Biochemist: What surface does the binder cover on this target, a nitroreductase family protein from Eubacteriales?

Structural biologist: It covers a helix, the neighbouring strand and loops, and a mixture of charged and nonpolar side chains. All structures and binding effects discussed here come from computer modelling, not measurement.

Biochemist: The target sequence is MNDNSKAHVNDVIKTMLERSSIRAYTDEKLTQEQISLLRNAALSAPTAMNAQDQRFVFVTNAEIIAELEAGVVEAACAGGDVAFAERIKQRGGKIMYDAPLFVGIFAHPAKFSGVDAGIAVQNIALAAKSIGLDSVILGLPRLAFEGPNAAKYKKLLGIETEREFMIGISVGHAAMSKTPHEWDCSHIIDIR

The starting binder, our first parent, is MIKLTKEQQKELRLMKEIVKKSNLFEDRKKEIYDGLQALLDNGYDPESLEKAIDRVDDVIDWM

Predicted structure:
């Protein structure tokens, strides 16, 4: 028996091992079936104490994505970190990498809000990979919702003022390939 | 090894400053910073430059 090949792992493990952060996408749009599966992945994620406080904003409108990206650039420039702002501009302000879908996760700040968001965003990433898509998890869009025009961008997305941006993810058809990150097995500590 | 253009040198120096100001642990900052410096000192092969840029963009994506 050859039990070390990828052909012997189940589809869940395979997906976990193959997913990587993809930063280049084609302009091919997602189907409604693909988007529906991603919605289910988001909503099915567990939350601490079953609070279900997260709101998932699915953005496929390229003009709205560009508005959010402008908000990030505004905040980066206003923050006074010249090197950071210059790199953002070198990227052409492409915060979401021209992916056809951006999902923002918003919740009330609480002890486990960030953990809940991490669970949900990885659910979306794995679901995307399992259906032939790729993704990149993004913290940077936060700046649009904490910068000088934060209220404008929350209103644009229909998000309550009290909910904060936790994490986001861009999803699309990969225009590149990438080897997943290397792991260090010494980071596992076994207590026997 | 391919020598960096003047524009690429400017880009990598910018990336060093970003890494320095990031919230990474200091040993991780040093690892990335030293990798960028090695490219500046010695040049690159295409794979090593792409990996270095991708690594810094990963840092930026969480800032």
């Amino acid at each position: 028996m050859n039990d070390n090949s990828k052909a012997h792992v189940n589809d869940v493990i395979k997906t976990m091992l193959e997913r990587s952060s993809i930063r280049a996408y084609t302009d091919e749009k997602l189907t409604q079936e693909q988007i529906s599966l991603l919605r289910n992945a988001a909503l099915s994620a567990p939350t601490a104490m079953n609070a279900q406080d997260q709101r998932f904003v699915f953005v496929t409108n390229a003009e709205i994505i560009a508005e959010l990206e402008a908000g990030v650039v505004e905040a980066a420039c206003a923050g006074g970190d010249v090197a950071f702002a210059e790199r953002i501009k070198q990227r052409g302000g492409k915060i979401m990498y021209d992916a056809p879908l951006f999902v923002g996760i918003f919740a009330h700040p609480a002890k486990f809000s960030g953990v809940d968001a991490g669970i949900a965003v990885q659910n979306i990433a794995l679901a995307a990979k399992s259906i032939g898509l790729d993704s990149v998890i993004l913290g940077l869009p936060r700046l649009a919702f904490e910068g000088p025009n934060a209220a404008k961008y929350k209103k644009l997305l229909g998000i309550e003022t009290e909910r904060e941006f936790m994490i986001g993810i861009s999803v699309g058809h990969a225009a590149m390939s990438k080897t997943p990150h290397e792991w260090d097995c010494s980071h596992i500590i076994d207590i026997r | 090894m391919i020598k960096l253009t003047k524009e690429q040198q400017k880009e990598l120096r910018l990336m060093k400053e970003i890494v320095k100001k990031s919230n990474l642990f200091e040993d991780r900052k040093k690892e990335i910073y030293d990798g960028l410096q090695a490219l500046l000192d010695n040049g690159y092969d295409p794979e090593s430059l792409e990996k270095a840029i991708d690594r810094v963009d990963d840092v930026i994506d969480w800032m």

What happens with L14E, M15F and I60T together?

Structural biologist: In the binder's first helix, L14 rests against target A83 and E86, and M15 against target R87, which I60 also meets from the third helix. Predicted binding is far weaker. The model cannot place this variant reliably. Making nonpolar contacts polar may be costly, but no single replacement can be blamed.

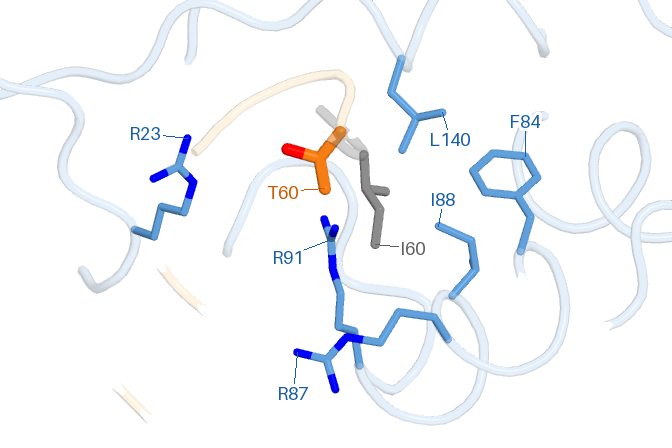
I60T overlaid on the parent's pose near target F84, R87 and I88, with the old side chain gray, the new one orange and target residues blue. Here and below, any dashes link polar atoms that lie close in one sampled model; a bond that most other predictions lack is treated as absent in the text.

Biochemist: What about I53L, D61A and M63F?

Structural biologist: Binder I53 grazes target R87, while the terminal M63 contacts F84 and hydrogen-bonds through its backbone to R142. Binder D61 forms salt bridges with target R23 and R91, hydrogen-bonds to Y97, lies against Y97 and L138, and pairs its backbone with G139 and L140. The combination is predicted to be very damaging. No dependable pose emerges. Alanine cannot make those salt bridges, though the other replacements may contribute.

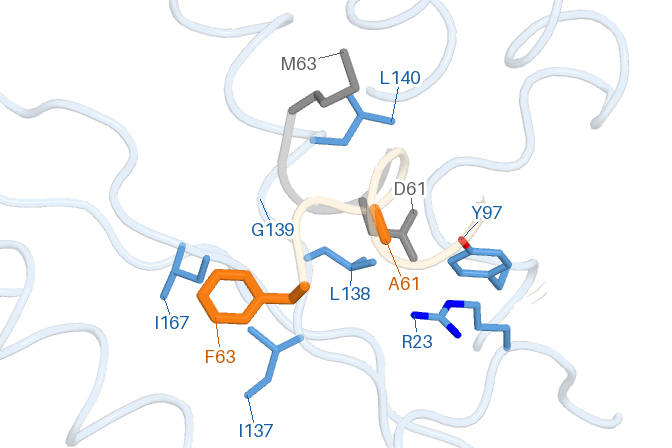
D61A and M63F near target R23, Y97 and L140.

Biochemist: And L14T alone?

Structural biologist: It replaces the leucine beside target A83 and E86. Predicted affinity is essentially unchanged, so the parent stays. Threonine keeps both contacts, reaches R87 and hydrogen-bonds to Q90, suggesting that this site has no need for a large hydrophobic residue.

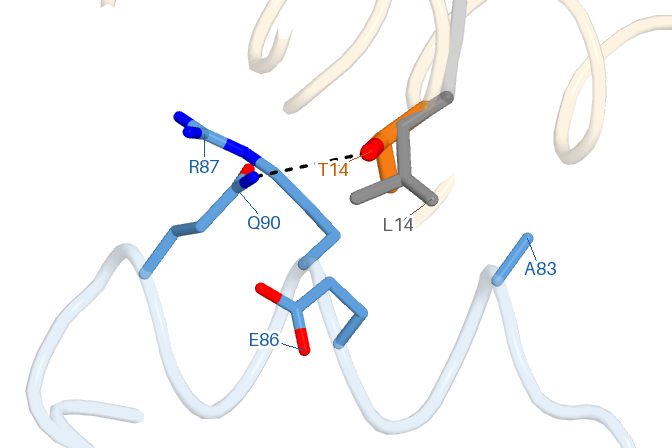
L14T with target A83, E86, R87 and Q90.

Biochemist: How does D61Y fare?

Structural biologist: The aspartate bridging target R23 and R91 becomes aromatic, and the variant comes out far behind in the prediction. Tyrosine still engages Y97 and L138, but both salt bridges and the backbone bond to G139 disappear. A neutral ring probably cannot substitute for a carboxylate between two arginines.

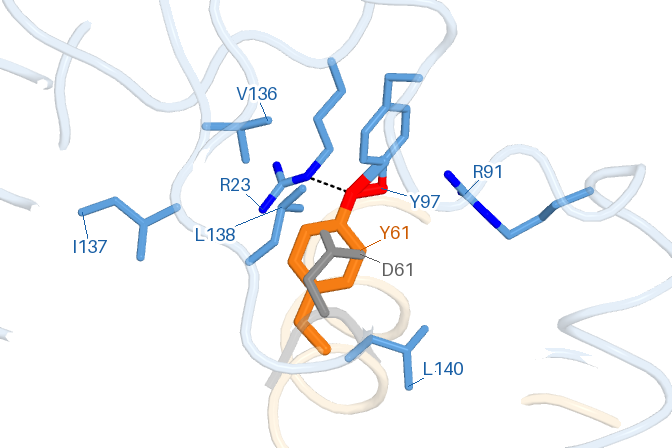
D61Y among target R23, R91, Y97 and L138.

Biochemist: What does D61Q do?

Structural biologist: It puts an amide where the aspartate meets those arginines and Y97. This is expected to hurt, though less than tyrosine. Glutamine keeps the Y97 and backbone-to-backbone bonds, and its side chain bonds to the backbone of target I95, G139 and L140. Those bonds may partly offset the missing salt bridges.

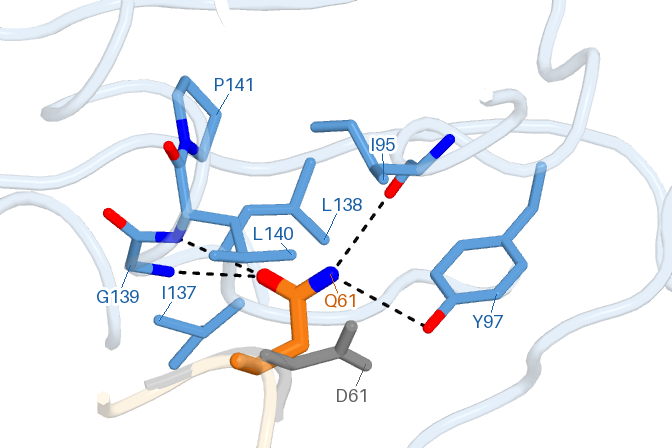
D61Q with target I95, Y97, G139 and L140.

Biochemist: Take I18V, K21N and I60V.

Structural biologist: Binder I18 lies against target A83, F84 and R87, K21 pairs with D81, and I60 touches R87. Predicted affinity increases, and this becomes the parent. V18 keeps A83 and R87, N21 hydrogen-bonds to D81, and V60 now meets F84. Binder E17 also gains A83, while M15 leaves R87. Shorter side chains may seat the binder better against the target helix, but their contributions cannot be separated.

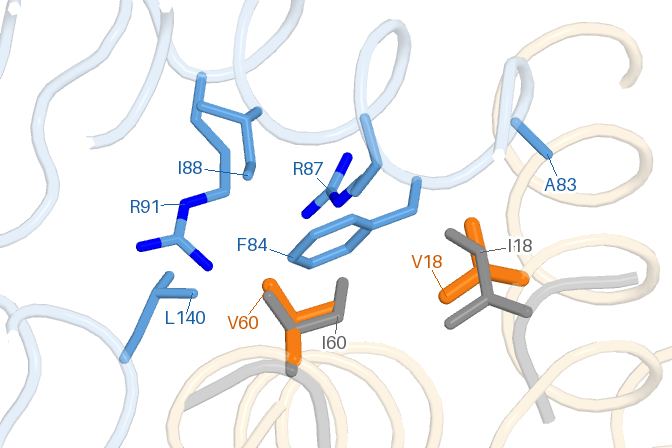
I60V and I18V beside target A83, F84 and R87.

Biochemist: On that parent, what about E50K, D54A and D61Y?

Structural biologist: All are acids in the binder's third helix. E50 brushes target M176, D54 pairs with R23 and K178, and D61 with R23 and R91. Predicted binding is much weaker. K50 and A54 find no lasting partner, and Y61 contacts R91 and Y97 without any salt bridge. Lost charge pairing is the likely cause, and D61Y alone was already costly in the earlier parent.

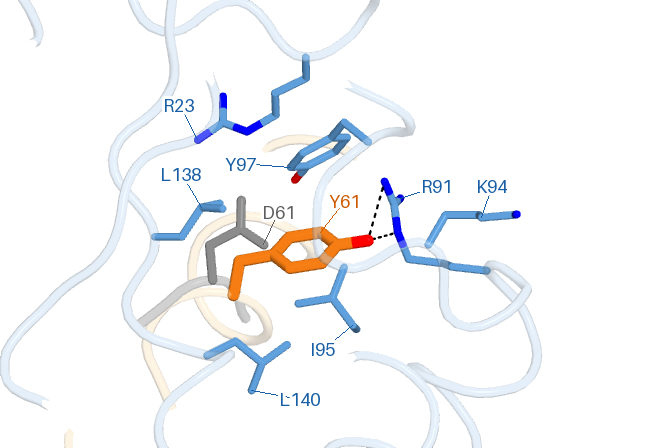
D61Y near target R23, R91 and Y97.

Biochemist: And the charge reversal R55D?

Structural biologist: Binder R55, in the same helix, has no persistent contact with the target. The replacement is predicted to be tolerated, with no gain to carry forward. Aspartate finds no partner either, so extra negative charge seems of little use away from the target's basic residues.

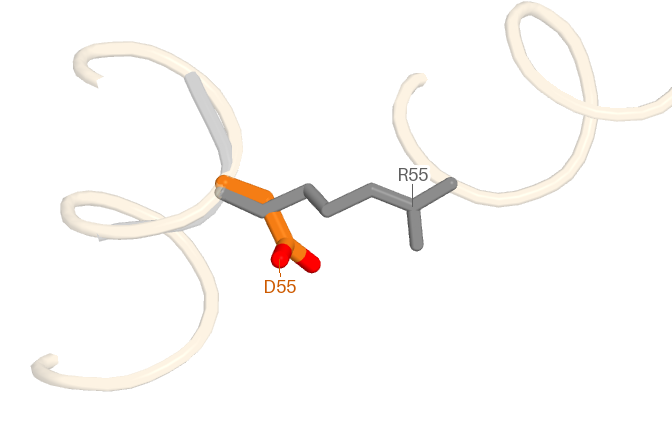
R55D, with no target residue close enough to be drawn.

Biochemist: What happens with W62F?

Structural biologist: The binder's tryptophan sits on target I137 and I167, both strand residues. The prediction comes out about level, and W62 stays. Phenylalanine keeps both contacts and adds G139, so a smaller aromatic ring apparently covers this hydrophobic patch adequately.

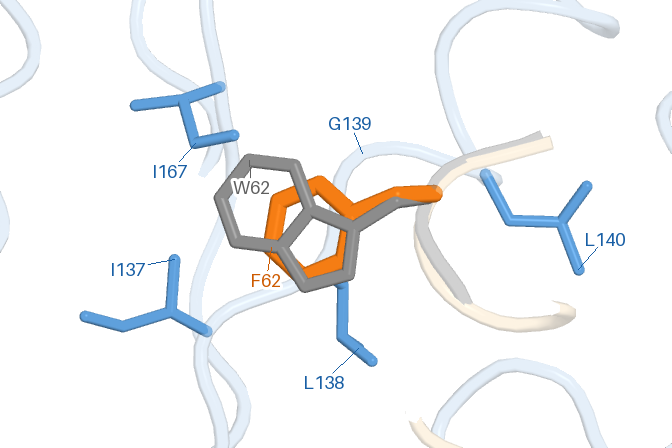
W62F against target I137, G139 and I167.

Biochemist: How about E11Y, D61P and W62Y?

Structural biologist: Binder E11 pairs with target R87 and touches Q90, D61 holds its arginines and backbone partners, and W62 covers the two isoleucines. The set is expected to hurt badly. The model settles on no reliable arrangement. Two acids are gone, and proline lacks a backbone NH and may distort the helix end, but each explanation remains an inference.

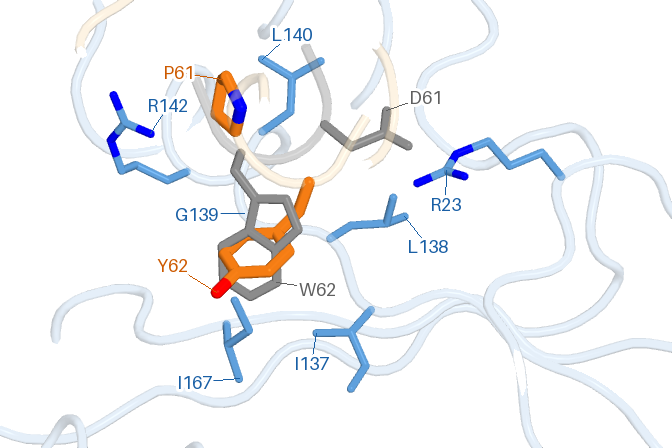
D61P and W62Y overlaid on the parent's pose near target R23, I137, L140 and I167.

Biochemist: And D61F by itself?

Structural biologist: It removes the carboxylate that binds target R23, R91 and Y97. Predicted affinity decreases sharply. Phenylalanine nestles against R91, I95, Y97 and L140 and retains both backbone bonds. Nonpolar contact and backbone pairing seem unable to make up for the lost side-chain salt bridges and hydrogen bond.

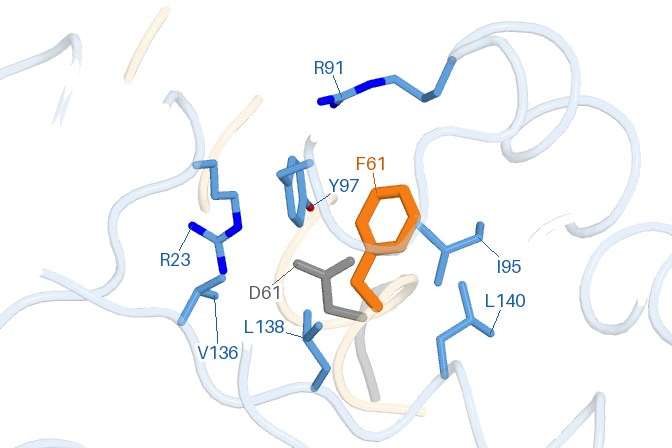
D61F among target R91, I95, Y97 and L140.

Biochemist: What does D57E do?

Structural biologist: Binder D57 forms salt bridges with target R87 and R91. Predicted binding holds steady, so the parent is kept. Glutamate preserves both bridges and touches R23, although binder E17 and V60 lose their contacts with A83 and F84. The flexible arginines can probably accommodate either length of acid.

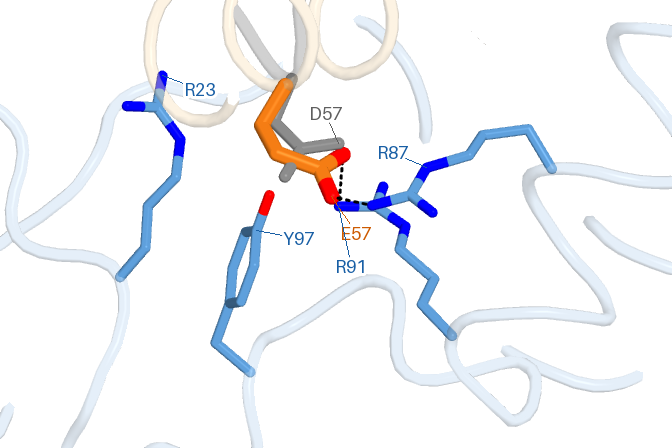
D57E with target R23, R87 and R91.

Biochemist: Consider L14I, D54E and D57Y.

Structural biologist: In this parent, L14 touches target A83, E86 and R87, D54 pairs with R23 and K178, and D57 with R87 and R91. This step falls far behind in the prediction. I14 and E54 keep those partners, whereas Y57 trades its salt bridges for a hydrogen bond to R87 and contact with R23 and R91. That makes D57Y the main suspect, though it is never tested alone.

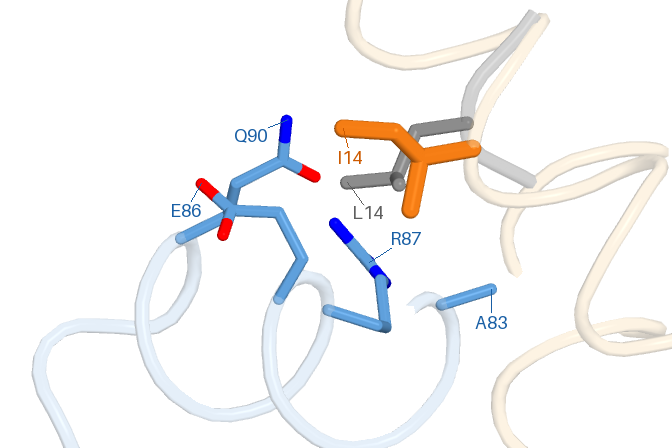
L14I beside target A83, E86, R87 and Q90.

Biochemist: And E50R?

Structural biologist: Binder E50 only skims target M176. The replacement is predicted to be neutral and is not retained. Arginine makes no lasting contact, which suggests that charge matters little at this edge of the interface.

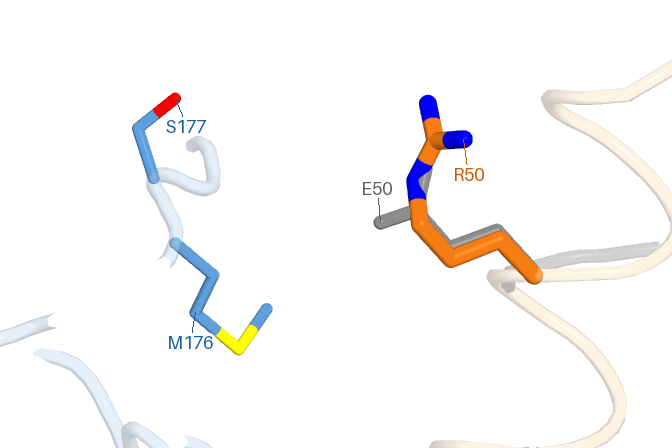
E50R near target M176 and S177.

Biochemist: What about I53Q, D54E and D61Y?

Structural biologist: I53 is marginally in contact with target R87, while D54 and D61 share R23 and pair with K178 and R91, respectively. Together the replacements are predicted to be severely damaging. Q53 stays marginal, E54 merely grazes K178, and Y61 lies against I95, Y97 and L140. Neither position 54 nor 61 keeps a salt bridge, which plausibly explains the loss.

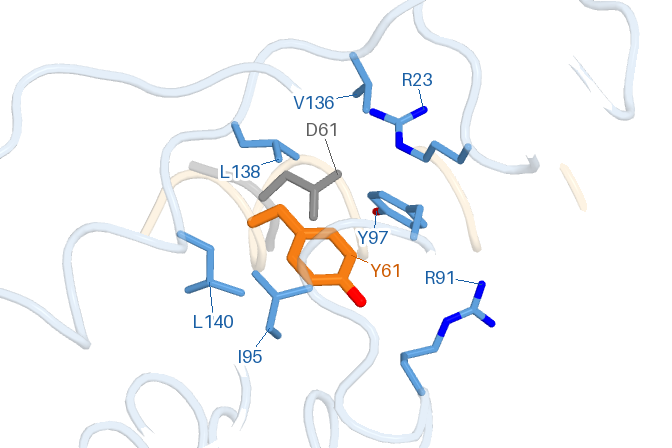
D61Y with target R23, R91, I95 and Y97.

Biochemist: How does L14P fare?

Structural biologist: The leucine sits within the first helix, facing target A83, E86 and R87. Predicted affinity hardly moves, and the parent stands. Proline keeps A83 and E86, binder E11 gains a backbone hydrogen bond to Q90, and N21 loses its bond to D81. Proline usually disrupts helices, and the contacts don't explain the tolerance here.

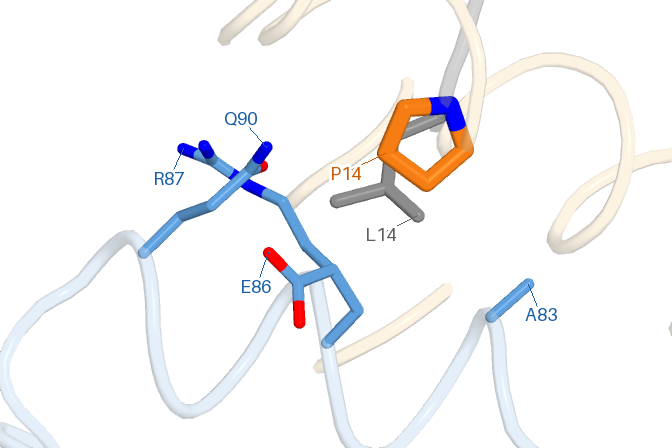
L14P with target A83, E86, R87 and Q90.

Biochemist: And L14A, D54A and D58E?

Structural biologist: L14 leans on the target helix, D54 pairs with target R23 and K178, and D58 also pairs with R23. Predicted binding is weaker by a wide margin. The binder shifts, neither alanine holds a contact, and E58 only brushes target L140 and L143. Losing both of these links to R23 may let it slide, though L14A could contribute.

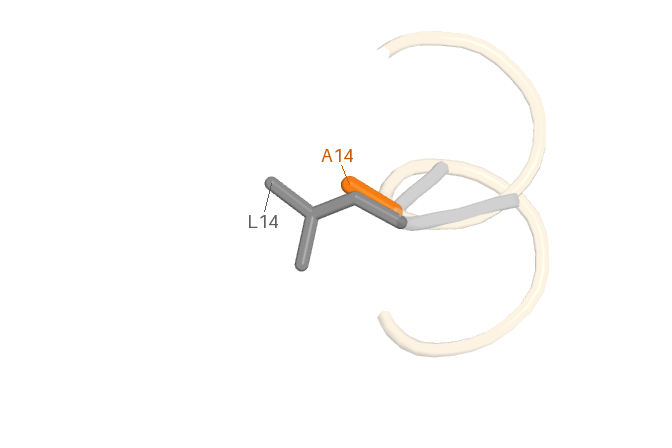
L14A with the parent overlaid on the variant's pose and no target residue close enough to be drawn.

Biochemist: What does L14V do?

Structural biologist: It shortens the side chain facing target A83, E86 and R87. The variant comes out ahead in the prediction and becomes the parent. Valine keeps those contacts and adds Q90, while binder M15 regains R87. A compact, nonpolar branch may fit best, although similarly shaped threonine also reached Q90 without a gain in the earlier parent.

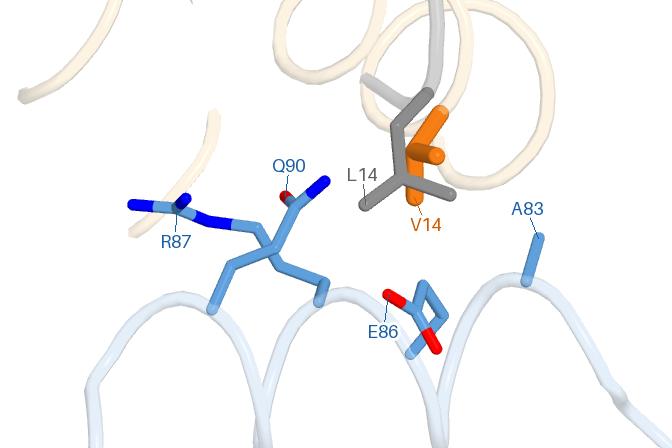
L14V against target A83, E86, R87 and Q90.

Biochemist: Which design is best overall?

Structural biologist: The one carrying L14V, I18V, K21N and I60V. Its predicted binding is far stronger than the starting binder's, and its interface is modelled with confidence.

Its sequence is MIKLTKEQQKELRVMKEVVKNSNLFEDRKKEIYDGLQALLDNGYDPESLEKAIDRVDDVVDWM

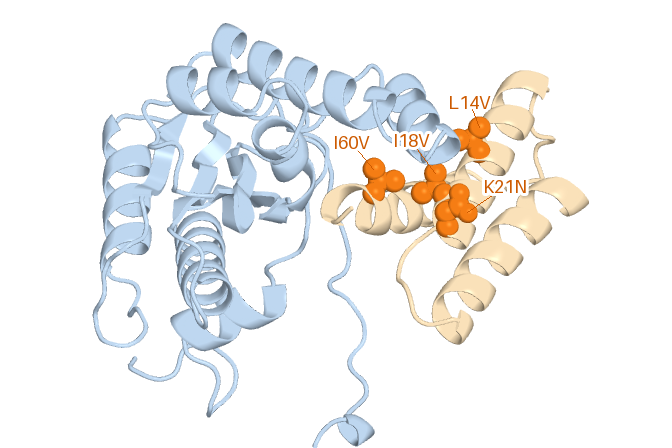
The final complex, with the target pale blue, the binder pale orange and side chains that differ from the start as orange spheres.

Biochemist: So what does this target want from a binder?

Structural biologist: The predictions favor acids facing target R23, R87, R91 and K178. The evidence is clearest for binder D61, where every single replacement tried is expected to hurt. Position 57 accepts either acid. E11, D54 and D58 also form salt bridges, but change only in combinations, so their individual importance is less certain.

Against the target helix, the predictions favor compact side chains: valine at binder position 14, and valines at 18 and 60 together with N21 beside target D81. Tryptophan or phenylalanine at position 62 covers target I137 and I167, while M63 meets F84 and R142. Binder positions 50 and 55 appear indifferent to charge reversal. The main thing to avoid is trading the acids at the arginine cluster for neutral residues, especially aromatic rings at position 61, even when they make new contacts.